Interviewer: The target is the addiction module toxin RelE, from an unclassified Methanosphaera.

Target sequence: MYRTTFKEGFLEDTKKIKDKKSQENLKKKIEEIATILEFSPNHFKPLKKPLQGYSRVHVNDSFVLIFRVYSDDKTVDFVKYAHHDEAY

Starting nanobody: EVQLVESGGGLVQAGESLRLSCAASGSTYGISAYGWYRQPPGKQREGVAAILSDGLTLYAESVKGRFAISKANAKNTVYLQMNSLRPEDTAVYYCKVDRRLGEYWGQGTQVTVSS

Designer: All structures and binding effects here are computed predictions, not laboratory measurements.

Interviewer: Numbering each chain sequentially, what does A33V/L58I/D98E do to the nanobody?

Designer: Computed binding goes down, so the starting design remains the incumbent. In CDR2, Leu58 lies against the target's Thr35, Ile36 and Phe39. In CDR3, Asp98 hydrogen-bonds to target Thr35, which Ala33 in CDR1 only grazes. The variant has no reliable placement, so no single change can be blamed.

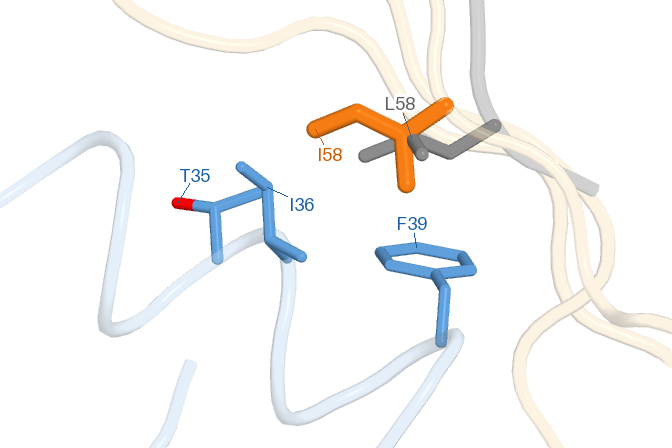
L58I beside Thr35, Ile36 and Phe39, with the old side chain gray, the new one orange and target residues blue. Only one of the repeated predictions is pictured each time, with dashes for its possible hydrogen bonds; only those that persist from model to model count as bonds in the text.

Interviewer: What about K96M/G102H, both in CDR3?

Designer: The calculation strongly disfavors it. Lys96 only brushes the target's Met1 and Glu38, and Gly102 its Glu31, yet the variant's pose is uncertain. Losing a charge or a flexible glycine might disturb the loop.

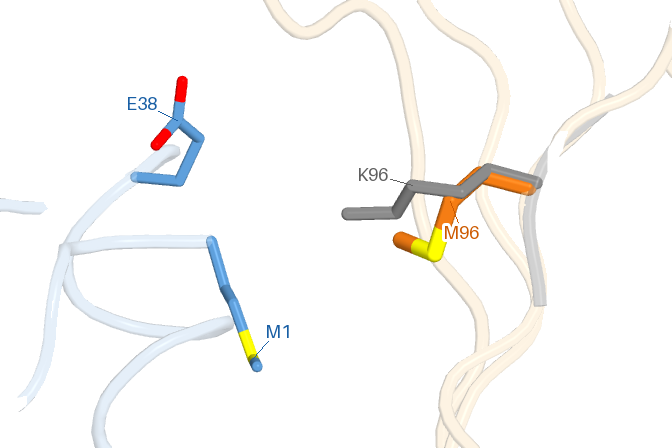
K96M with target Met1 and Glu38.

Interviewer: And S32T/R100F?

Designer: Predicted binding is about level, and the incumbent stays. Thr32 keeps serine's hydrogen bond to target Glu31, while its packing shifts from target Lys28 to Glu32. Phe100 gives up arginine's salt bridge to target Glu24 and backbone hydrogen bond to Glu31. A possible repulsion between binder Asp54 and target Glu32 also disappears, perhaps offsetting those losses.

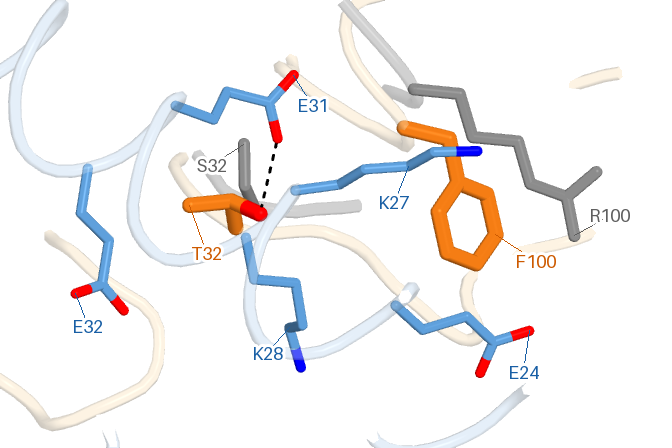
S32T/R100F among target Glu24, Lys27, Lys28, Glu31 and Glu32.

Interviewer: How does G30N/L58Y/E103I fare?

Designer: It comes out ahead in the prediction and becomes the incumbent. Tyr58 loses leucine's contact with target Thr35 but rests against Ile36 and Phe39, a hydrophobic patch that plausibly suits an aromatic ring. Asn30 reaches lightly toward target Glu24 and Lys28, where glycine made no steady contact. Ile103 still meets target Met1, without glutamate's hydrogen bond to its backbone. The credit belongs to the set.

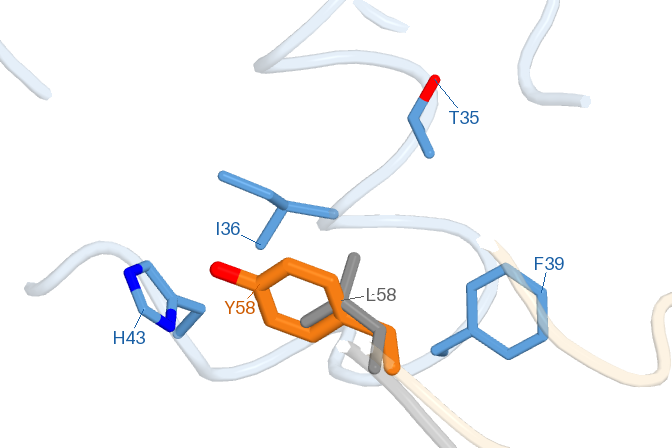
L58Y with target Thr35, Ile36, Phe39 and His43.

Interviewer: What happens with Y59W/R99F?

Designer: This is expected to be a weaker binder. Old and new side chains alike only skim the target, position 59 at Phe39 and position 99 at Glu31. Binder Asn30 and Ser53 even gain hydrogen bonds to target Lys28, so the contacts don't explain the decline.

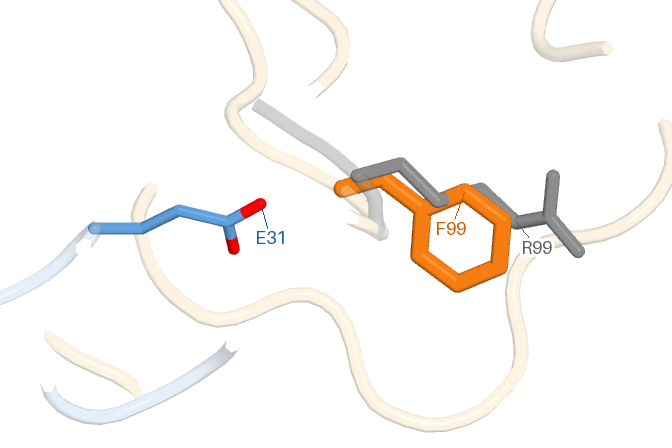
R99F near target Glu31.

Interviewer: And D98E/R99T/L101Q?

Designer: Computed binding goes down sharply. In the incumbent, Asp98 presses against target Glu31, Arg99 grazes it, and Leu101 nestles against target Lys27, Ile30 and Glu31, with a backbone hydrogen bond to the last. Polar glutamine may suit that niche poorly, but the variant cannot be placed with confidence.

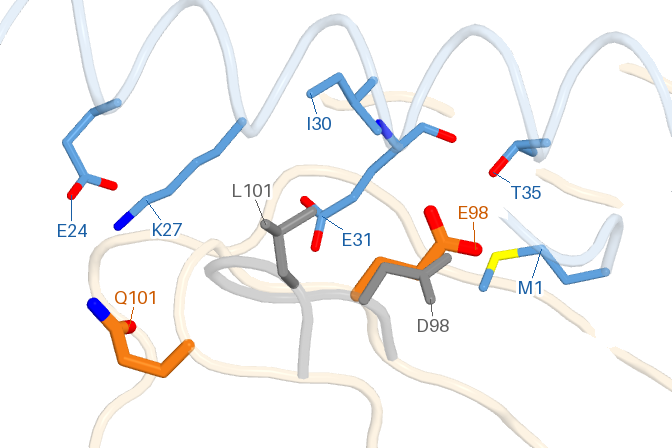
D98E/L101Q overlaid on the earlier pose, with target Met1, Glu24, Lys27, Ile30, Glu31 and Thr35.

Interviewer: What does A33V/L56A do?

Designer: It is predicted to boost binding greatly, and becomes the incumbent. Where alanine hardly reached target Thr35, Val33 fits against both Glu32 and Thr35, suggesting that its extra methyl groups fill a gap. Position 56 makes no steady contact either way. Binder Tyr37 also regains a hydrogen bond to target Glu38. Valine is the likelier contributor, but it isn't isolated, and it also appeared in the disfavored first trial with different partners.

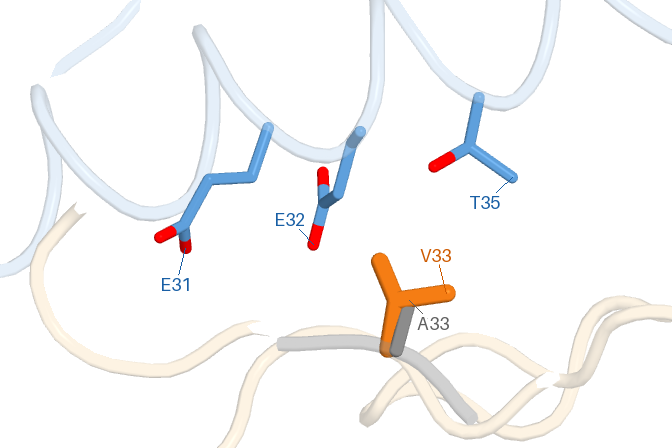
A33V against target Glu31, Glu32 and Thr35.

Interviewer: How about N30K/Y58S?

Designer: That falls far behind in the prediction, with no dependable pose. Asn30 now leans on target Lys28, where another lysine could be repelled. Serine is probably too small to cover target Ile36 and Phe39 as Tyr58 does.

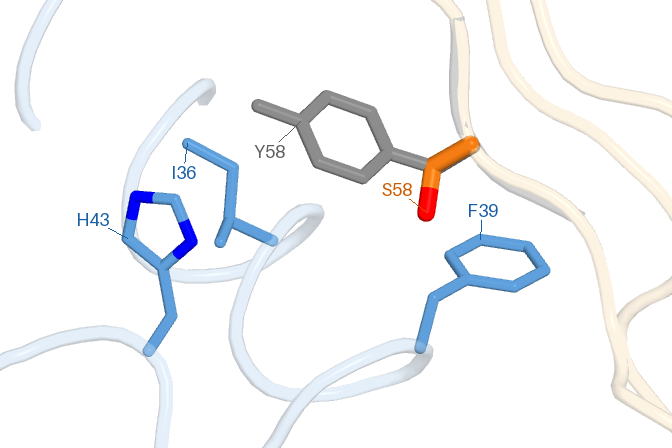
Y58S overlaid on the earlier pose, with target Ile36, Phe39 and His43.

Interviewer: And L52Y/D98R/L101Y?

Designer: A much weaker binder is expected. Leu52 in CDR2 sits against target Glu32 and Ile36, Asp98 against Glu31, and Leu101 against Lys27, Ile30 and Glu31. All the replacements are bulkier, so crowding is plausible, although the variant's position is too uncertain to show it.

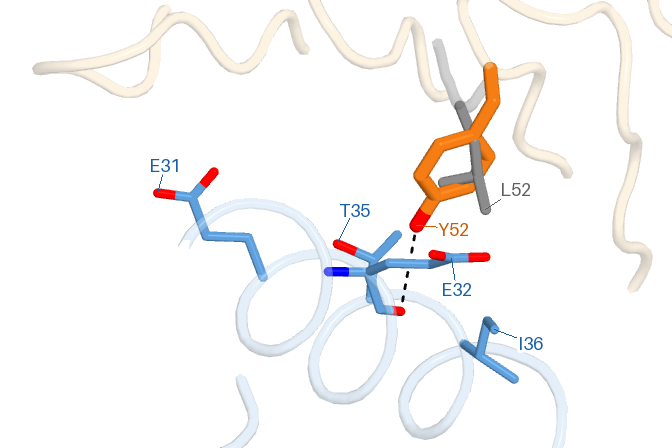
L52Y with target Glu31, Glu32, Thr35 and Ile36.

Interviewer: What comes of R99Y/I103V?

Designer: The calculation disfavors it. Tyr99 grazes target Glu31 as arginine did, while the shorter Val103 loses isoleucine's faint touch on target Met1. Binder Arg100 also stops packing against target Glu24. Removing a positive charge near these glutamates may matter.

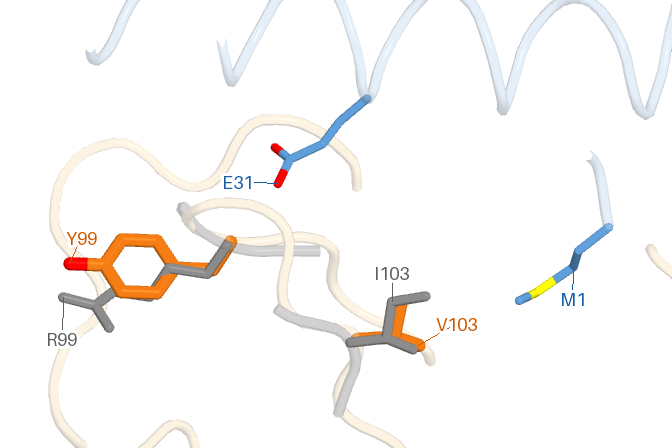
R99Y/I103V with target Met1 and Glu31.

Interviewer: What about L52Y/R99T/G102D?

Designer: It is predicted to diminish binding severely, and no trustworthy pose emerges. Tyrosine again replaces the leucine against target Glu32 and Ile36. The other changes remove a positive charge and add a negative one near target Glu31, which could be repulsive.

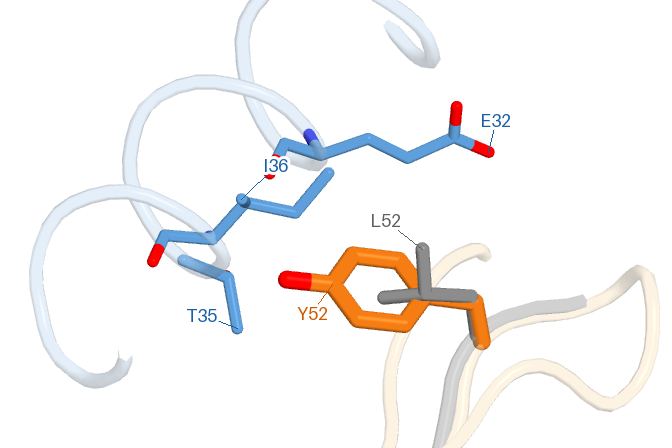
L52Y overlaid on the earlier pose, with target Glu32, Thr35 and Ile36.

Interviewer: And Y58V/Y59G?

Designer: Computed binding goes down steeply, leaving the placement in doubt. Tyr58 covers target Ile36 and Phe39, and Tyr59 brushes Phe39. Removing both rings probably strips away packing, and glycine may loosen CDR2.

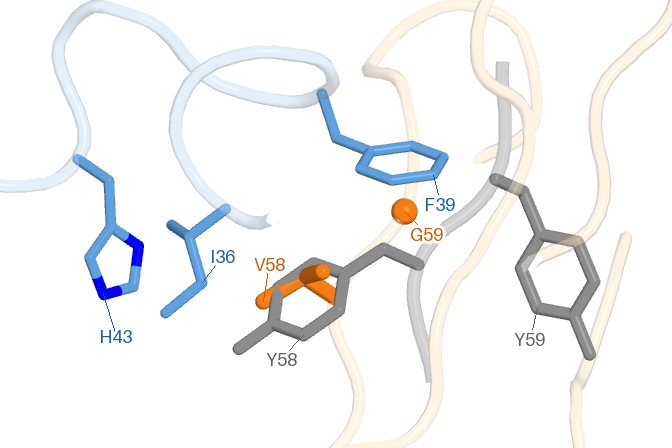
Y58V/Y59G with target Ile36, Phe39 and His43.

Interviewer: How does N30K/S32Y do?

Designer: It comes out well behind in the prediction. Lys30 replaces asparagine's packing against target Lys28 with a close approach of like charges. Tyr32 touches target Lys27, Lys28 and Glu31 but lacks serine's hydrogen bond to Glu31. Its bulk may displace CDR3, since binder Arg100 loses its backbone bond to Glu31 and Leu101 loses target Lys27 and Ile30.

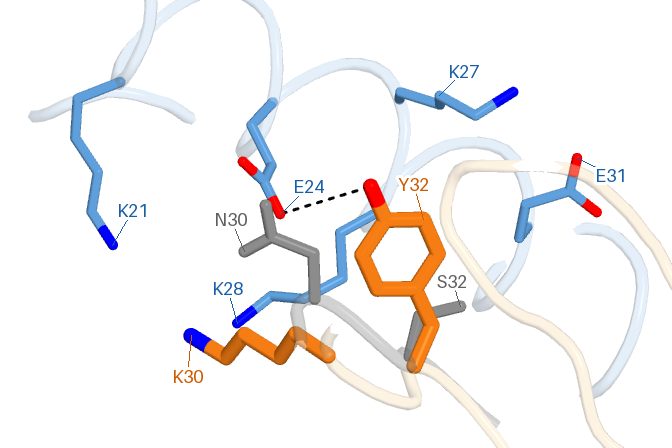
N30K/S32Y among target Lys21, Glu24, Lys27, Lys28 and Glu31.

Interviewer: And S53L/Y59F/R100Y?

Designer: The calculation heavily disfavors it. Tyr100 keeps the backbone bond to target Glu31 but trades arginine's salt bridge with Glu24 for a hydrogen bond. Position 53 stays in faint contact with target Glu32, now also Lys28, and position 59 with Phe39. The lost bridge may contribute, but S32T/R100F lost it without a net predicted cost, so the cause is unclear.

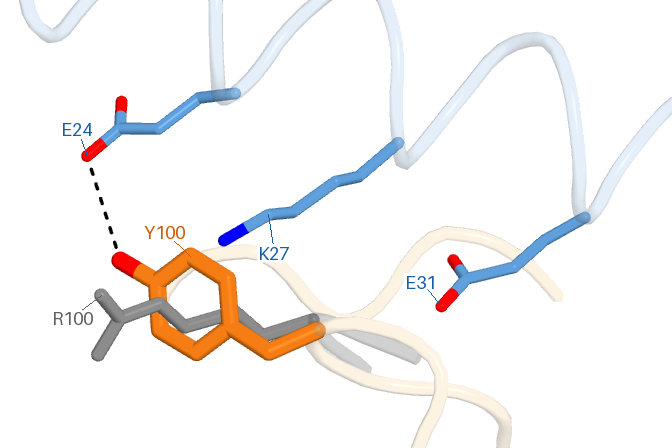
R100Y with target Glu24, Lys27 and Glu31.

Interviewer: What does S32D/Y59L give?

Designer: It is expected to be a far weaker binder, with an unresolved pose. Ser32 hydrogen-bonds to target Glu31, and aspartate would likely put a negative charge against that glutamate. Leu59 also removes the ring that skims target Phe39.

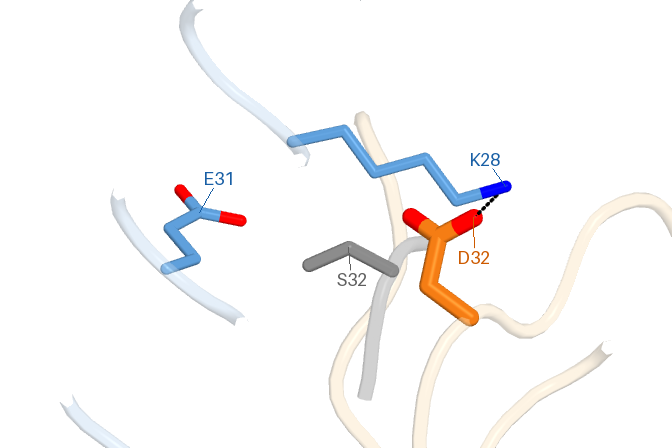
S32D with target Lys28 and Glu31.

Interviewer: What about Y29D/G102R?

Designer: Computed binding goes up, making this the incumbent. Position 29 has no steady target contact before or after, and Arg102 only brushes target Glu31, as glycine did. Binder Asp98 even moves close to the like-charged Glu31. Direct contacts don't explain the gain, though longer-range attraction between arginine and the target's glutamates might.

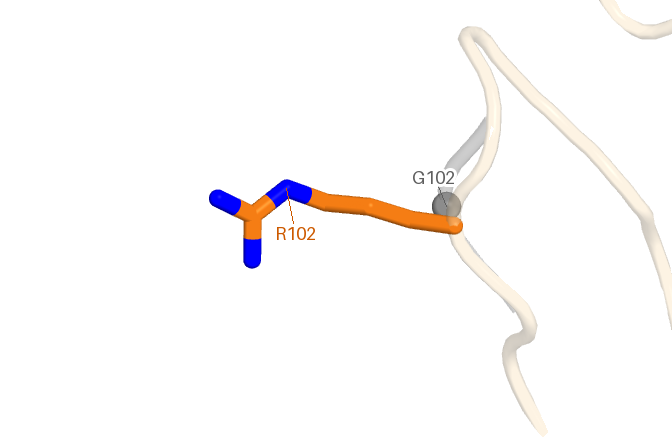
G102R, with no target residue close enough to be drawn.

Interviewer: And N30G/G55D/I103E?

Designer: It is predicted to diminish binding, so the incumbent stays. Asn30 rests against target Glu24 and Lys28, whereas glycine scarcely reaches Lys28. Position 55 stays clear of the target, and position 103 still just grazes its Met1. Binder Tyr37, Lys96 and Trp105 all lose contact with Met1, so thinner packing may be responsible.

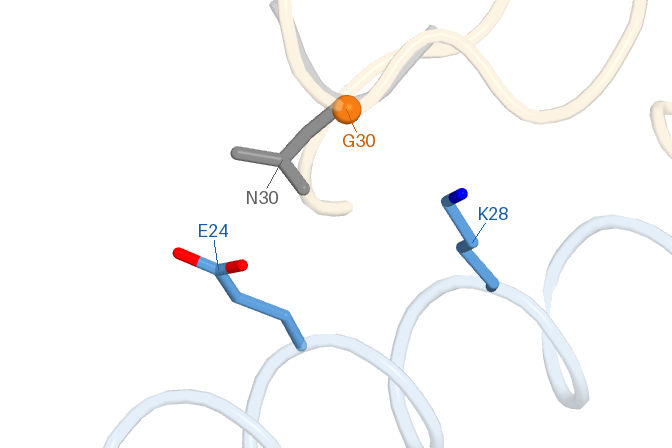
N30G with target Glu24 and Lys28.

Interviewer: Which design is best overall?

Designer: The one carrying Y29D/G30N/A33V/L56A/L58Y/G102R/E103I. It comes out far ahead of the start in the prediction, with a confidently modelled interface.

Final sequence: EVQLVESGGGLVQAGESLRLSCAASGSTDNISVYGWYRQPPGKQREGVAAILSDGATYYAESVKGRFAISKANAKNTVYLQMNSLRPEDTAVYYCKVDRRLRIYWGQGTQVTVSS

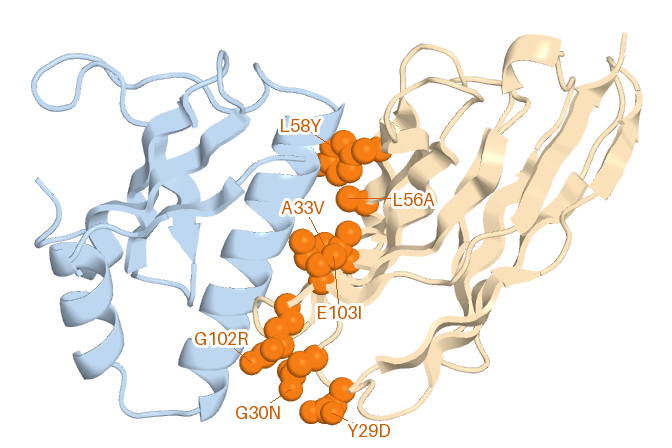
The final complex, with the target pale blue, the binder pale orange and side chains that differ from the start as orange spheres.

Interviewer: What does this target want from a binder?

Designer: The predictions favor close packing along its helical surface from Glu24 to Phe39, with hydrogen bonds centered on Glu31. That glutamate bonds to a small hydroxyl side chain at binder position 32 and to the backbone of binder residues 99 to 101. Arg100 pairs with target Glu24, and neutral Asn30 rests against Glu24 and Lys28.

Hydrophobic side chains of suitable size do much of the rest: Val33 against target Glu32 and Thr35, Leu52 against Glu32 and Ile36, Leu101 against Lys27 and Ile30, and the Tyr58 ring over Ile36 and Phe39. Binder Tyr37, Lys96 and Trp105 cover target Met1.

The calculation disfavors variants with lysine at binder position 30, aspartate or tyrosine at 32, tyrosine at 52, small residues at 58, or replacements for Tyr59, Asp98, Arg99 or Leu101. Every trial combines changes, so these preferences remain inferences.